A minibinder for a mismatch-specific DNA glycosylase

The target was a mismatch-specific DNA glycosylase from Bacteroidota, and the binder was an 82-residue helical miniprotein.

Target sequence: MILQDLLQPNLDIVFCGTAVSKDSEKKGAYYAGAGNMFYPILHKIGLTPKQITPQNYTDLVHYNLGLTDLVKHTSGNDDVLNEQDFDVLEFKKKMIAYKPKMVCFNGKKAAATFFDTKTKYISYGLQPETIGETKLYVAPSTSGSARRFWDERYWRELKSVKE

Starting binder: DDALFEEYLAEYEEVSDLFIEEYLRERGIDSAEVSPDDDELVQAMTDAFNAYMKEQGVDVPSRIIKRFMKRYLEESKRDANQ

A model of the two together, with the target as the first chain:
């Protein structure tokens, strides 16, 4: 099962992961896994006025924030490479249509999938590439399993780049 | 089991890559210079990542972790030889 995109025209930031996790799929909400820092960090850096719970993720549009994932056709058993190329093209079409100010990839794997490279070659921060006028940014993964490698500075810088 | 490997890879590839990068950097090891068949290093990396993941409350089979380590080293050699 995939989650529907949370998109509307001219959002400030669209957050993009690689694909829905199993926990998020079961709960019907983005970034719903235990220990996931997504909703806490949005509140801490001031992008939301309170910490949003995963089940209320649709409230993010009220703060000009959107959500999607790159891989929409994979439910864990598809031919990966051909489907991934199609999914990246569809993602680009959505960003061209909705024209957010910025896409923030949540973690290096989402960015690596978009740029057709490996996670070890991705750098955090603002990227030189764009989709039309839309800026591209890579932030440290909010997954609880990656907490040792968490660097909050890149999330804090996200707000200043938006402004 | 390849299906199981792909499931774990989809979830943990990024944290695995971050861990390996830190592990090798701390030891002054260039990943492109290491054979994926260096059993001692691969096993040491496997044991270290396994301990880290257990500390995070995540149980990943050691054979899957070993495949992560070998995959990273294989990719590094391939990329260096391009």
């Amino acid at each position: 099962m995939i989650l529907q995109d949370l998109l509307q025209p001219n959002l400030d930031i669209v957050f993009c992961g690689t694909a829905v996790s199993k926990d998020s799929e079961k709960k019907g909400a983005y970034y719903a896994g235990a220990g996931n820092m997504f909703y806490p960090i949005l509140h801490k850096i001031g992008l939301t006025p309170k910490q949003i719970t995963p089940q209320n993720y649709t409230d993010l549009v009220h703060y000009n924030l959107g959500l999607t994932d790159l891989v929409k056709h994979t439910s864990g058993n598809d031919d990966v490479l051909n489907e991934q190329d199609f999914d990246v093209l569809e993602f680009k079409k959505k960003m061209i249509a909705y024209k957010p100010k910025m896409v923030c990839f949540n973690g290096k794997k989402a960015a690596a999938t978009f740029f057709d490279t490996k996670t070890k070659y991705i750098s955090y921060g603002l990227q030189p590439e764009t989709i039309g006028e839309t800026k591209l940014y890579v932030a440290p993964s909010t997954s609880g399993s990656a907490r040792r490698f968490w660097d909050e500075r890149y999330w804090r810088e996200l707000k200043s780049v938006k402004e | 089991d390849d299906a199981l490997f792909e499931e774990y890879l989809a979830e943990y590839e990024e944290v695995s890559d971050l861990f390996i990068e830190e592990y090798l950097r701390e030891r002054g090891i260039d990943s492109a210079e290491v054979s994926p068949d260096d059993d001692e290093l691969v096993q040491a990396m496997t044991d270290a990542f396994n301990a880290y993941m257990k500390e995070q409350g995540v149980d990943v089979p050691s054979r899957i972790i070993k495949r992560f380590m070998k995959r990273y080293l294989e990719e590094s050699k391939r990329d260096a030889n391009q």

The site was rich in basic side chains. Target helices contributed Lys108, Lys109, Thr119, Lys120 and Tyr121, while loops supplied Gly107, Lys118, Tyr124, Ser141, Ser145, Ala146, Arg148 and Phe149. All structures and binding outcomes here are predictions, with no measurements behind them. Each step applied substitutions to the parent, meaning the best binder up to that point.

1. The binder with Ala10→Asn/Ser16→Met/Tyr52→Trp roughly matched the parent in predicted binding. On helix 2, Tyr52 had hydrogen-bonded to the backbone of target Ser145. Tryptophan gave up that bond but spread its larger ring over target Phe149 as well as Arg148. On helix 1, Asn10 gained a backbone hydrogen bond with target Lys109, and Met16 made no lasting contact. Gains and losses may have cancelled, and the parent was kept.

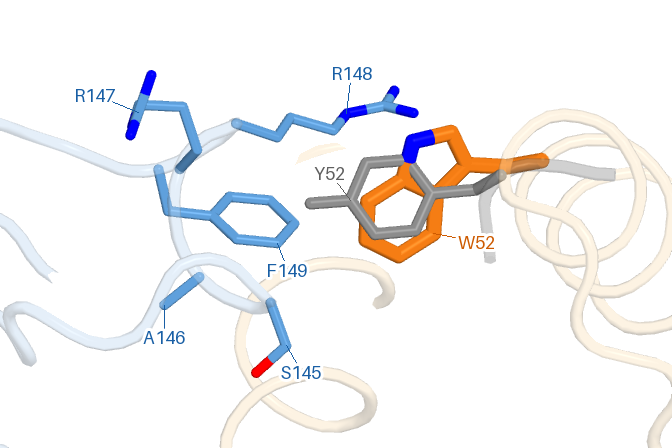
Tyr52→Trp beside target Ser145, Arg148 and Phe149, with the old side chain gray, the new one orange and target residues blue. Here and below, any dashes link polar atoms that lie close in one sampled model; a bond that most other predictions lack is treated as absent in the text.

2. The predicted affinity conferred by Glu11→Asp/Phe19→Leu/Glu22→Phe trailed that of the parent, and the set was dropped. On helix 1, Phe19 and Glu22 had both rested against target Phe149, with Glu22 also pairing with target Arg148; Glu11 had only grazed the target. The variant could not be placed reliably, but losing a salt bridge and shrinking residue 19 were plausible costs.

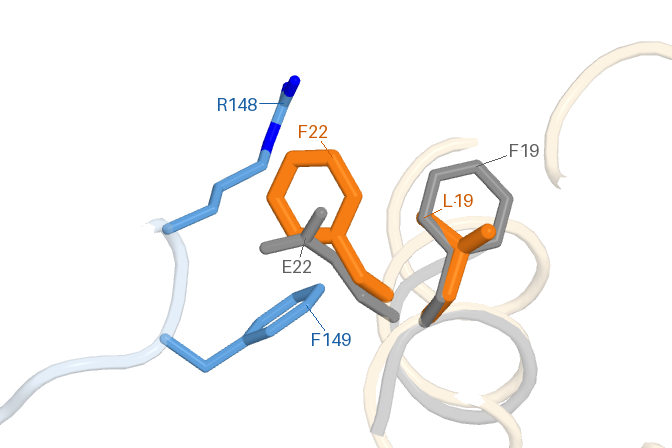
Glu22→Phe and Phe19→Leu with target Arg148 and Phe149.

3. Making Glu14→Tyr alone would, by prediction, severely compromise binding. This helix 1 glutamate had lain against target Gly107, Lys108 and Lys109, hydrogen-bonding to the backbone of both lysines. A carboxylate can accept bonds from neighboring backbone amides in a way that a bulky, neutral phenol cannot, which probably explained the loss. No dependable binding geometry emerged, and Glu14 stayed.

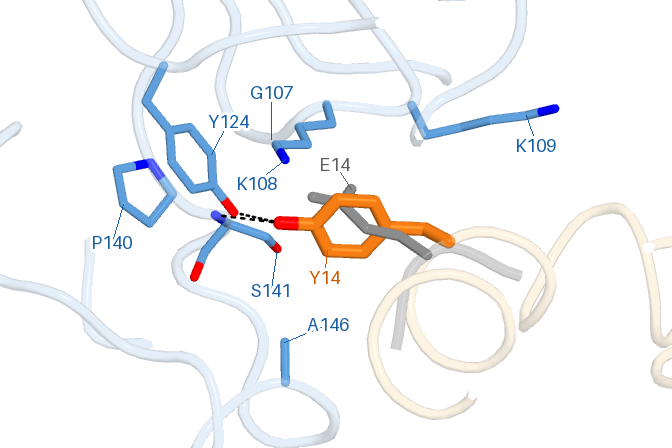
Glu14→Tyr with target Gly107, Lys108, Lys109 and Tyr124.

4. Computation gave much weaker binding for Glu13→Trp/Glu14→Tyr/Tyr52→Gln/Gln56→Tyr, which was discarded. Besides repeating Glu14→Tyr, the set removed the salt bridge from Glu13 to target Lys109 and the ring that had leaned on target Arg148. Gln56 had been peripheral. The bound arrangement was uncertain, and the change at position 14 could have sufficed to explain the decline.

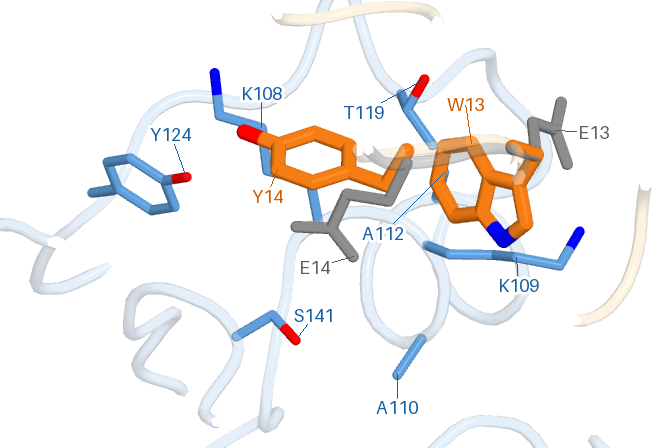
Glu14→Tyr and Glu13→Trp, overlaid on the parent's pose, near target Lys108, Lys109 and Thr119.

5. For the Glu14→Tyr/Phe19→Arg/Glu22→Tyr/Tyr72→Glu variant, the modelled interface bound far worse, with no trustworthy placement. Glu14 was again missing, as was the helix 3 ring that had met target Lys120. Adding Arg19 while removing Glu22 may also have turned attraction to target Arg148 into repulsion. The parent stood.

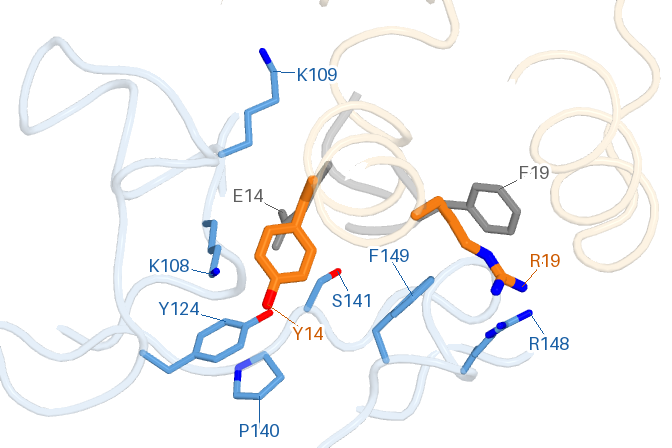
Glu14→Tyr and Phe19→Arg, overlaid on the parent's pose, near target Lys108, Lys109, Arg148 and Phe149.

6. The binder with Leu9→Tyr was predicted to bind about as well as the parent. Neither side chain at this helix 1 position engaged the target steadily, so the new ring apparently had little to act on. The parent was unchanged.

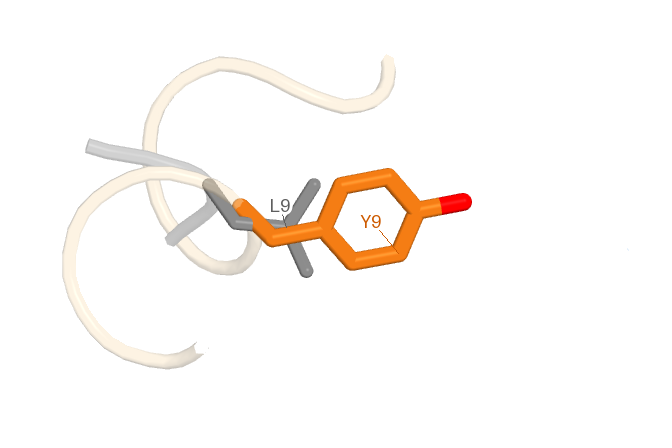
Leu9→Tyr, with no target residue near enough to draw.

7. The computed affinity conferred by Leu18→Gln fell below that of the parent. Glutamine kept this helix 1 position against target Phe149 and added a hydrogen bond to target Tyr124, as did binder Glu14. However, Glu14 lost its bond to the target Lys109 backbone, and binder Asp17 its bond to target Thr119. The new bonds seemingly did not repay these losses or the replacement of hydrocarbon beside an aromatic ring. Leucine was retained.

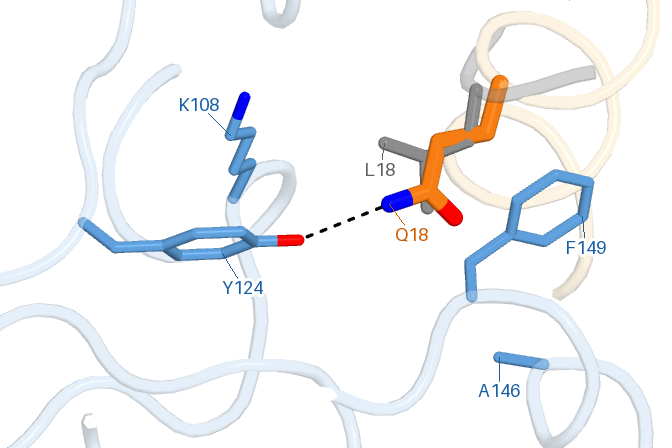
Leu18→Gln with target Lys108, Tyr124 and Phe149.

8. Making Leu9→Tyr/Ser16→Met/Tyr52→Trp/Asn81→Gln would be expected to improve binding, and this variant became the parent. Trp52 again covered target Arg148 and Phe149, Tyr9 brushed target Lys118, and Met16 and Gln81 had no persistent partners. Binder Asp17 and Tyr72 gained hydrogen bonds with target Lys120 through backbone atoms. Trp52 was the most direct interface change, but three of these substitutions had appeared without benefit in steps 1 and 6, so none could be credited alone.

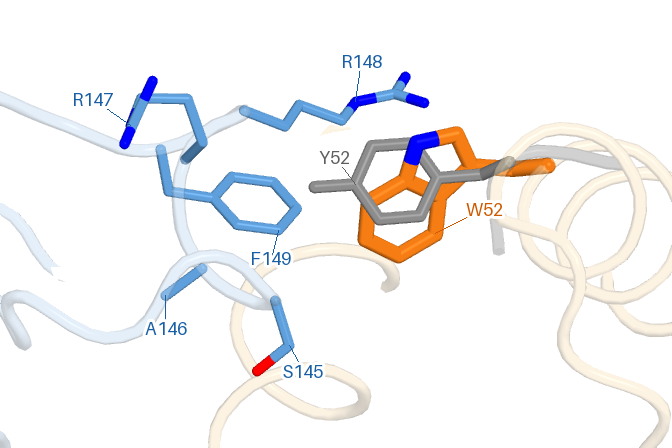
Tyr52→Trp with target Ser145, Arg148 and Phe149.

9. The computed result for Ala10→Ser/Glu14→Gln/Phe19→Arg/Asp79→Ala was much weaker binding, and the set was rejected. Glutamine preserved the size of Glu14 but not its charge, arginine put a cation where Phe19 had touched target Arg148 and Phe149, and alanine could not reproduce the hydrogen bond from helix 3 to target Tyr121. Any of these might have contributed; the complex could not be modelled with confidence.

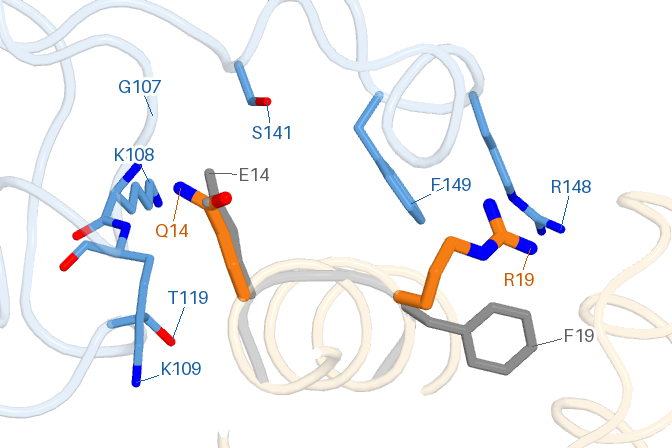
Glu14→Gln and Phe19→Arg, overlaid on the parent's pose, near target Lys108, Lys109, Arg148 and Phe149.

10. For the Ala10→Asn/Trp52→Tyr/Ser62→Leu variant, the interface was predicted to bind worse. Tyrosine recovered its bond to the target Ser145 backbone but left target Phe149, and binder Phe19 lost contact with target Arg148. Asn10 was marginal to the interface and Leu62 made no steady contact, suggesting that the broader packing of tryptophan was worth more here than the hydrogen bond. The parent was kept.

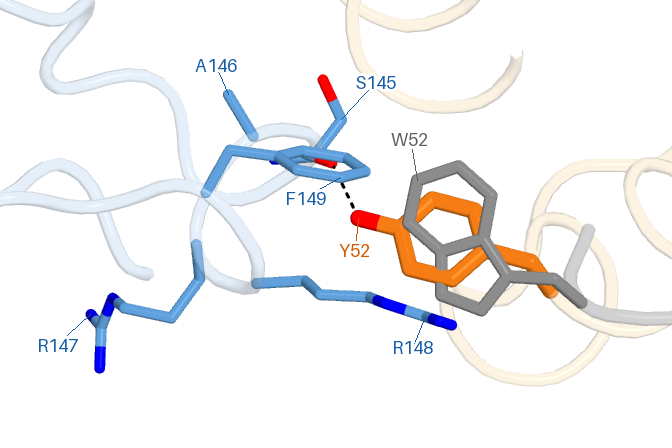
Trp52→Tyr with target Ser145, Arg148 and Phe149.

11. The binder with Arg71→Glu was predicted to outbind the parent, and replaced it. On helix 3, Arg71 had held a positive charge close to target Lys118. Glutamate formed no stable contact of its own, so relief of repulsion was the likely benefit. Binder Glu75 also settled against Lys118, and binder Glu13 gained a bond to the backbone of target Thr119.

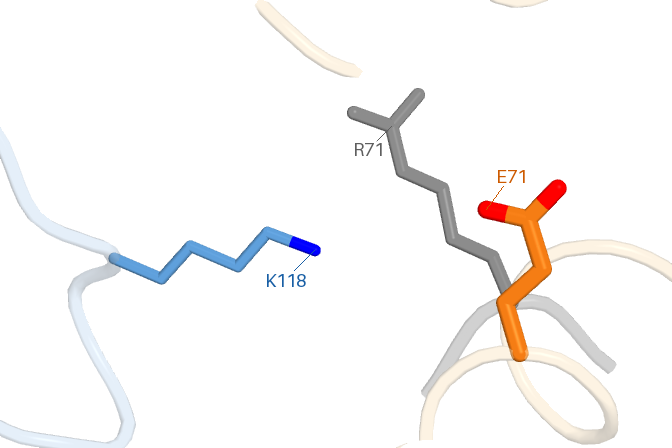
Arg71→Glu with target Lys118.

12. The modelled affinity conferred by Glu13→Lys/Glu14→His/Glu21→His/Tyr72→Met lagged far behind that of the parent. Three carboxylates were withdrawn from a lysine-rich surface, and the salt-bridge partner of target Lys109 became a like charge. Methionine also replaced the ring beside target Lys120. No credible complex resulted, probably reflecting poorer charge complementarity and the loss of Glu14, and nothing was carried forward.

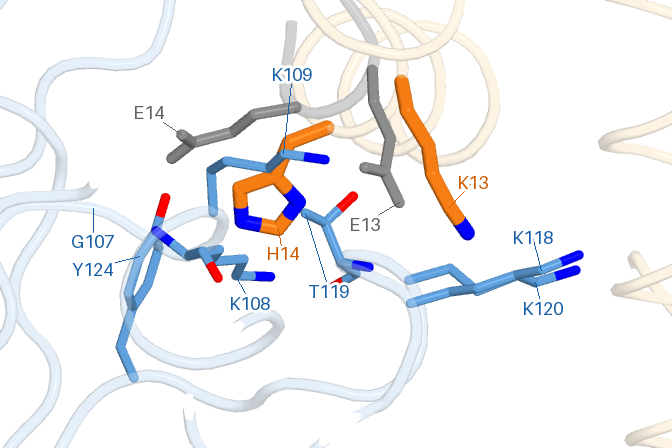
Glu14→His and Glu13→Lys, overlaid on the parent's pose, near target Lys108, Lys109 and Thr119.

13. Making Asp30→Glu would be expected to leave binding essentially untouched. This loop residue kept its charge and had no sustained target contact at either length. The substitution was not adopted.

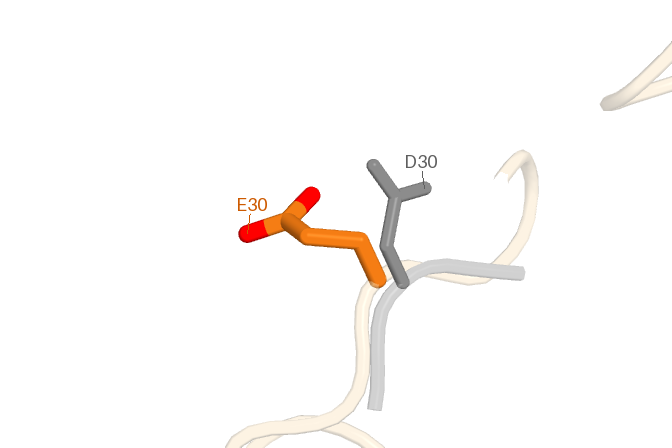
Asp30→Glu, with no target residue near enough to draw.

14. Computation gave weaker binding for Glu21→Gln, so glutamate remained. On helix 1, Glu21 had only skimmed target Lys108 and Lys120, whereas glutamine hydrogen-bonded to the Lys120 backbone. Because charges attract without close contact, neutralizing the acid may have cost more than the bond returned. Binder Glu14 also lost its packing against target Lys109.

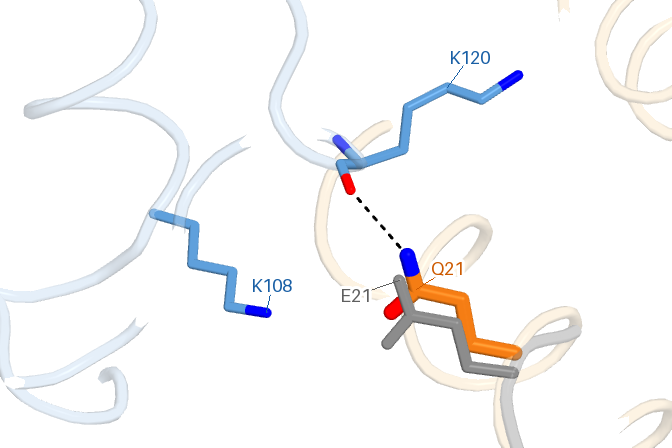
Glu21→Gln with target Lys108 and Lys120.

15. For the Phe5→Tyr/Glu6→Lys/Ala10→Asn variant, the modelled interface bound better, and all three helix 1 substitutions entered the parent. Positions 5 and 6 had no regular contact before or after, and Asn10, like alanine, scarcely reached target Lys109. The contacts did not explain the gain.

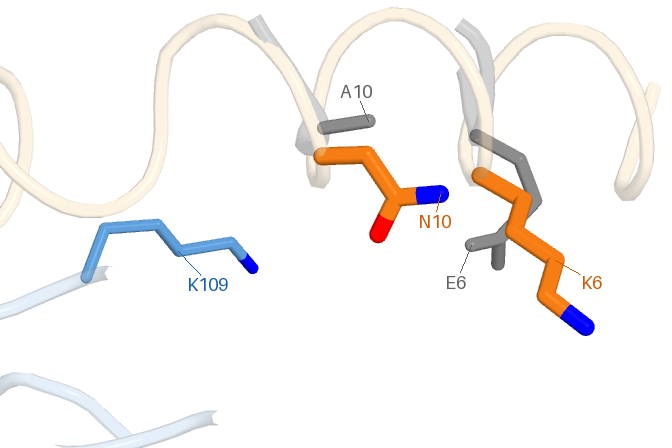
Ala10→Asn and Glu6→Lys with target Lys109.

16. The binder with Asn10→Gln/Leu18→Ile/Trp52→Thr/Ser76→Thr greatly underperformed the parent in predicted binding and was set aside. Each substituted position kept its target partners, though Thr52 offered Arg148 and Phe149 much less surface than an indole. Binder Glu14 lost its bond to the target Lys109 backbone and gained bonds to target Tyr124 and Ser141, while binder Glu13 lost its bond to the target Thr119 backbone. Thinner packing and a shift of helix 1 were possible causes, but no substitution was isolated.

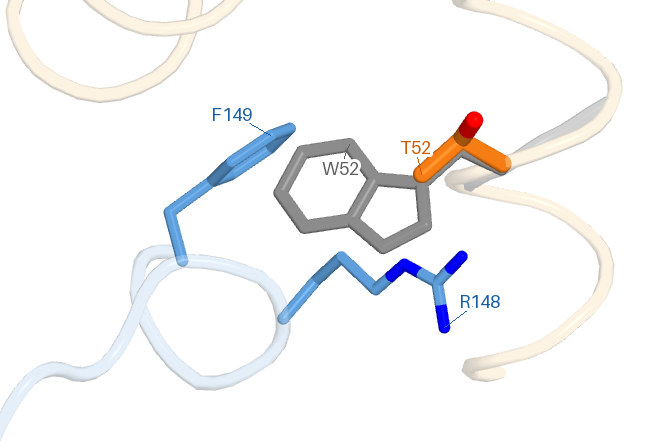
Trp52→Thr, with the parent overlaid on the variant's pose, beside target Arg148 and Phe149.

The best design was that of step 15, which differed from the start by Phe5→Tyr/Glu6→Lys/Leu9→Tyr/Ala10→Asn/Ser16→Met/Tyr52→Trp/Arg71→Glu/Asn81→Gln. Its interface was confidently modelled, and it was predicted to bind far better than the starting binder.

Final binder: DDALYKEYYNEYEEVMDLFIEEYLRERGIDSAEVSPDDDELVQAMTDAFNAWMKEQGVDVPSRIIKRFMKEYLEESKRDAQQ

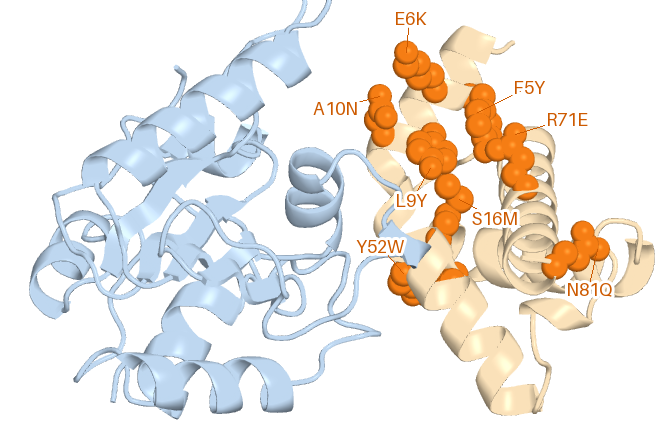
The final complex, with the target pale blue, the binder pale orange and side chains that differ from the start as orange spheres.

The predictions favored an acidic face on binder helix 1. The clearest requirement was Glu14, bonded to the backbone of target Lys108 and Lys109, and Glu21 was preferred to its neutral amide. Glu13 and Glu22 supplied salt bridges to target Lys109 and Arg148, though neither was changed alone, and the unvaried Asp17 bonded to target Thr119 and Lys120. Around target Arg148 and Phe149, the favored side chains were nonpolar or aromatic: Leu18 and, on the evidence of combined substitutions, Phe19 and Trp52. On helix 3, Tyr72, Glu75, Ser76 and Asp79 engaged target Lys118, Lys120 and Tyr121, and glutamate was preferred to arginine at position 71. The predictions disfavored replacing Glu14, putting positive charge close to the target's basic residues, and trading charge or broad packing for an extra hydrogen bond.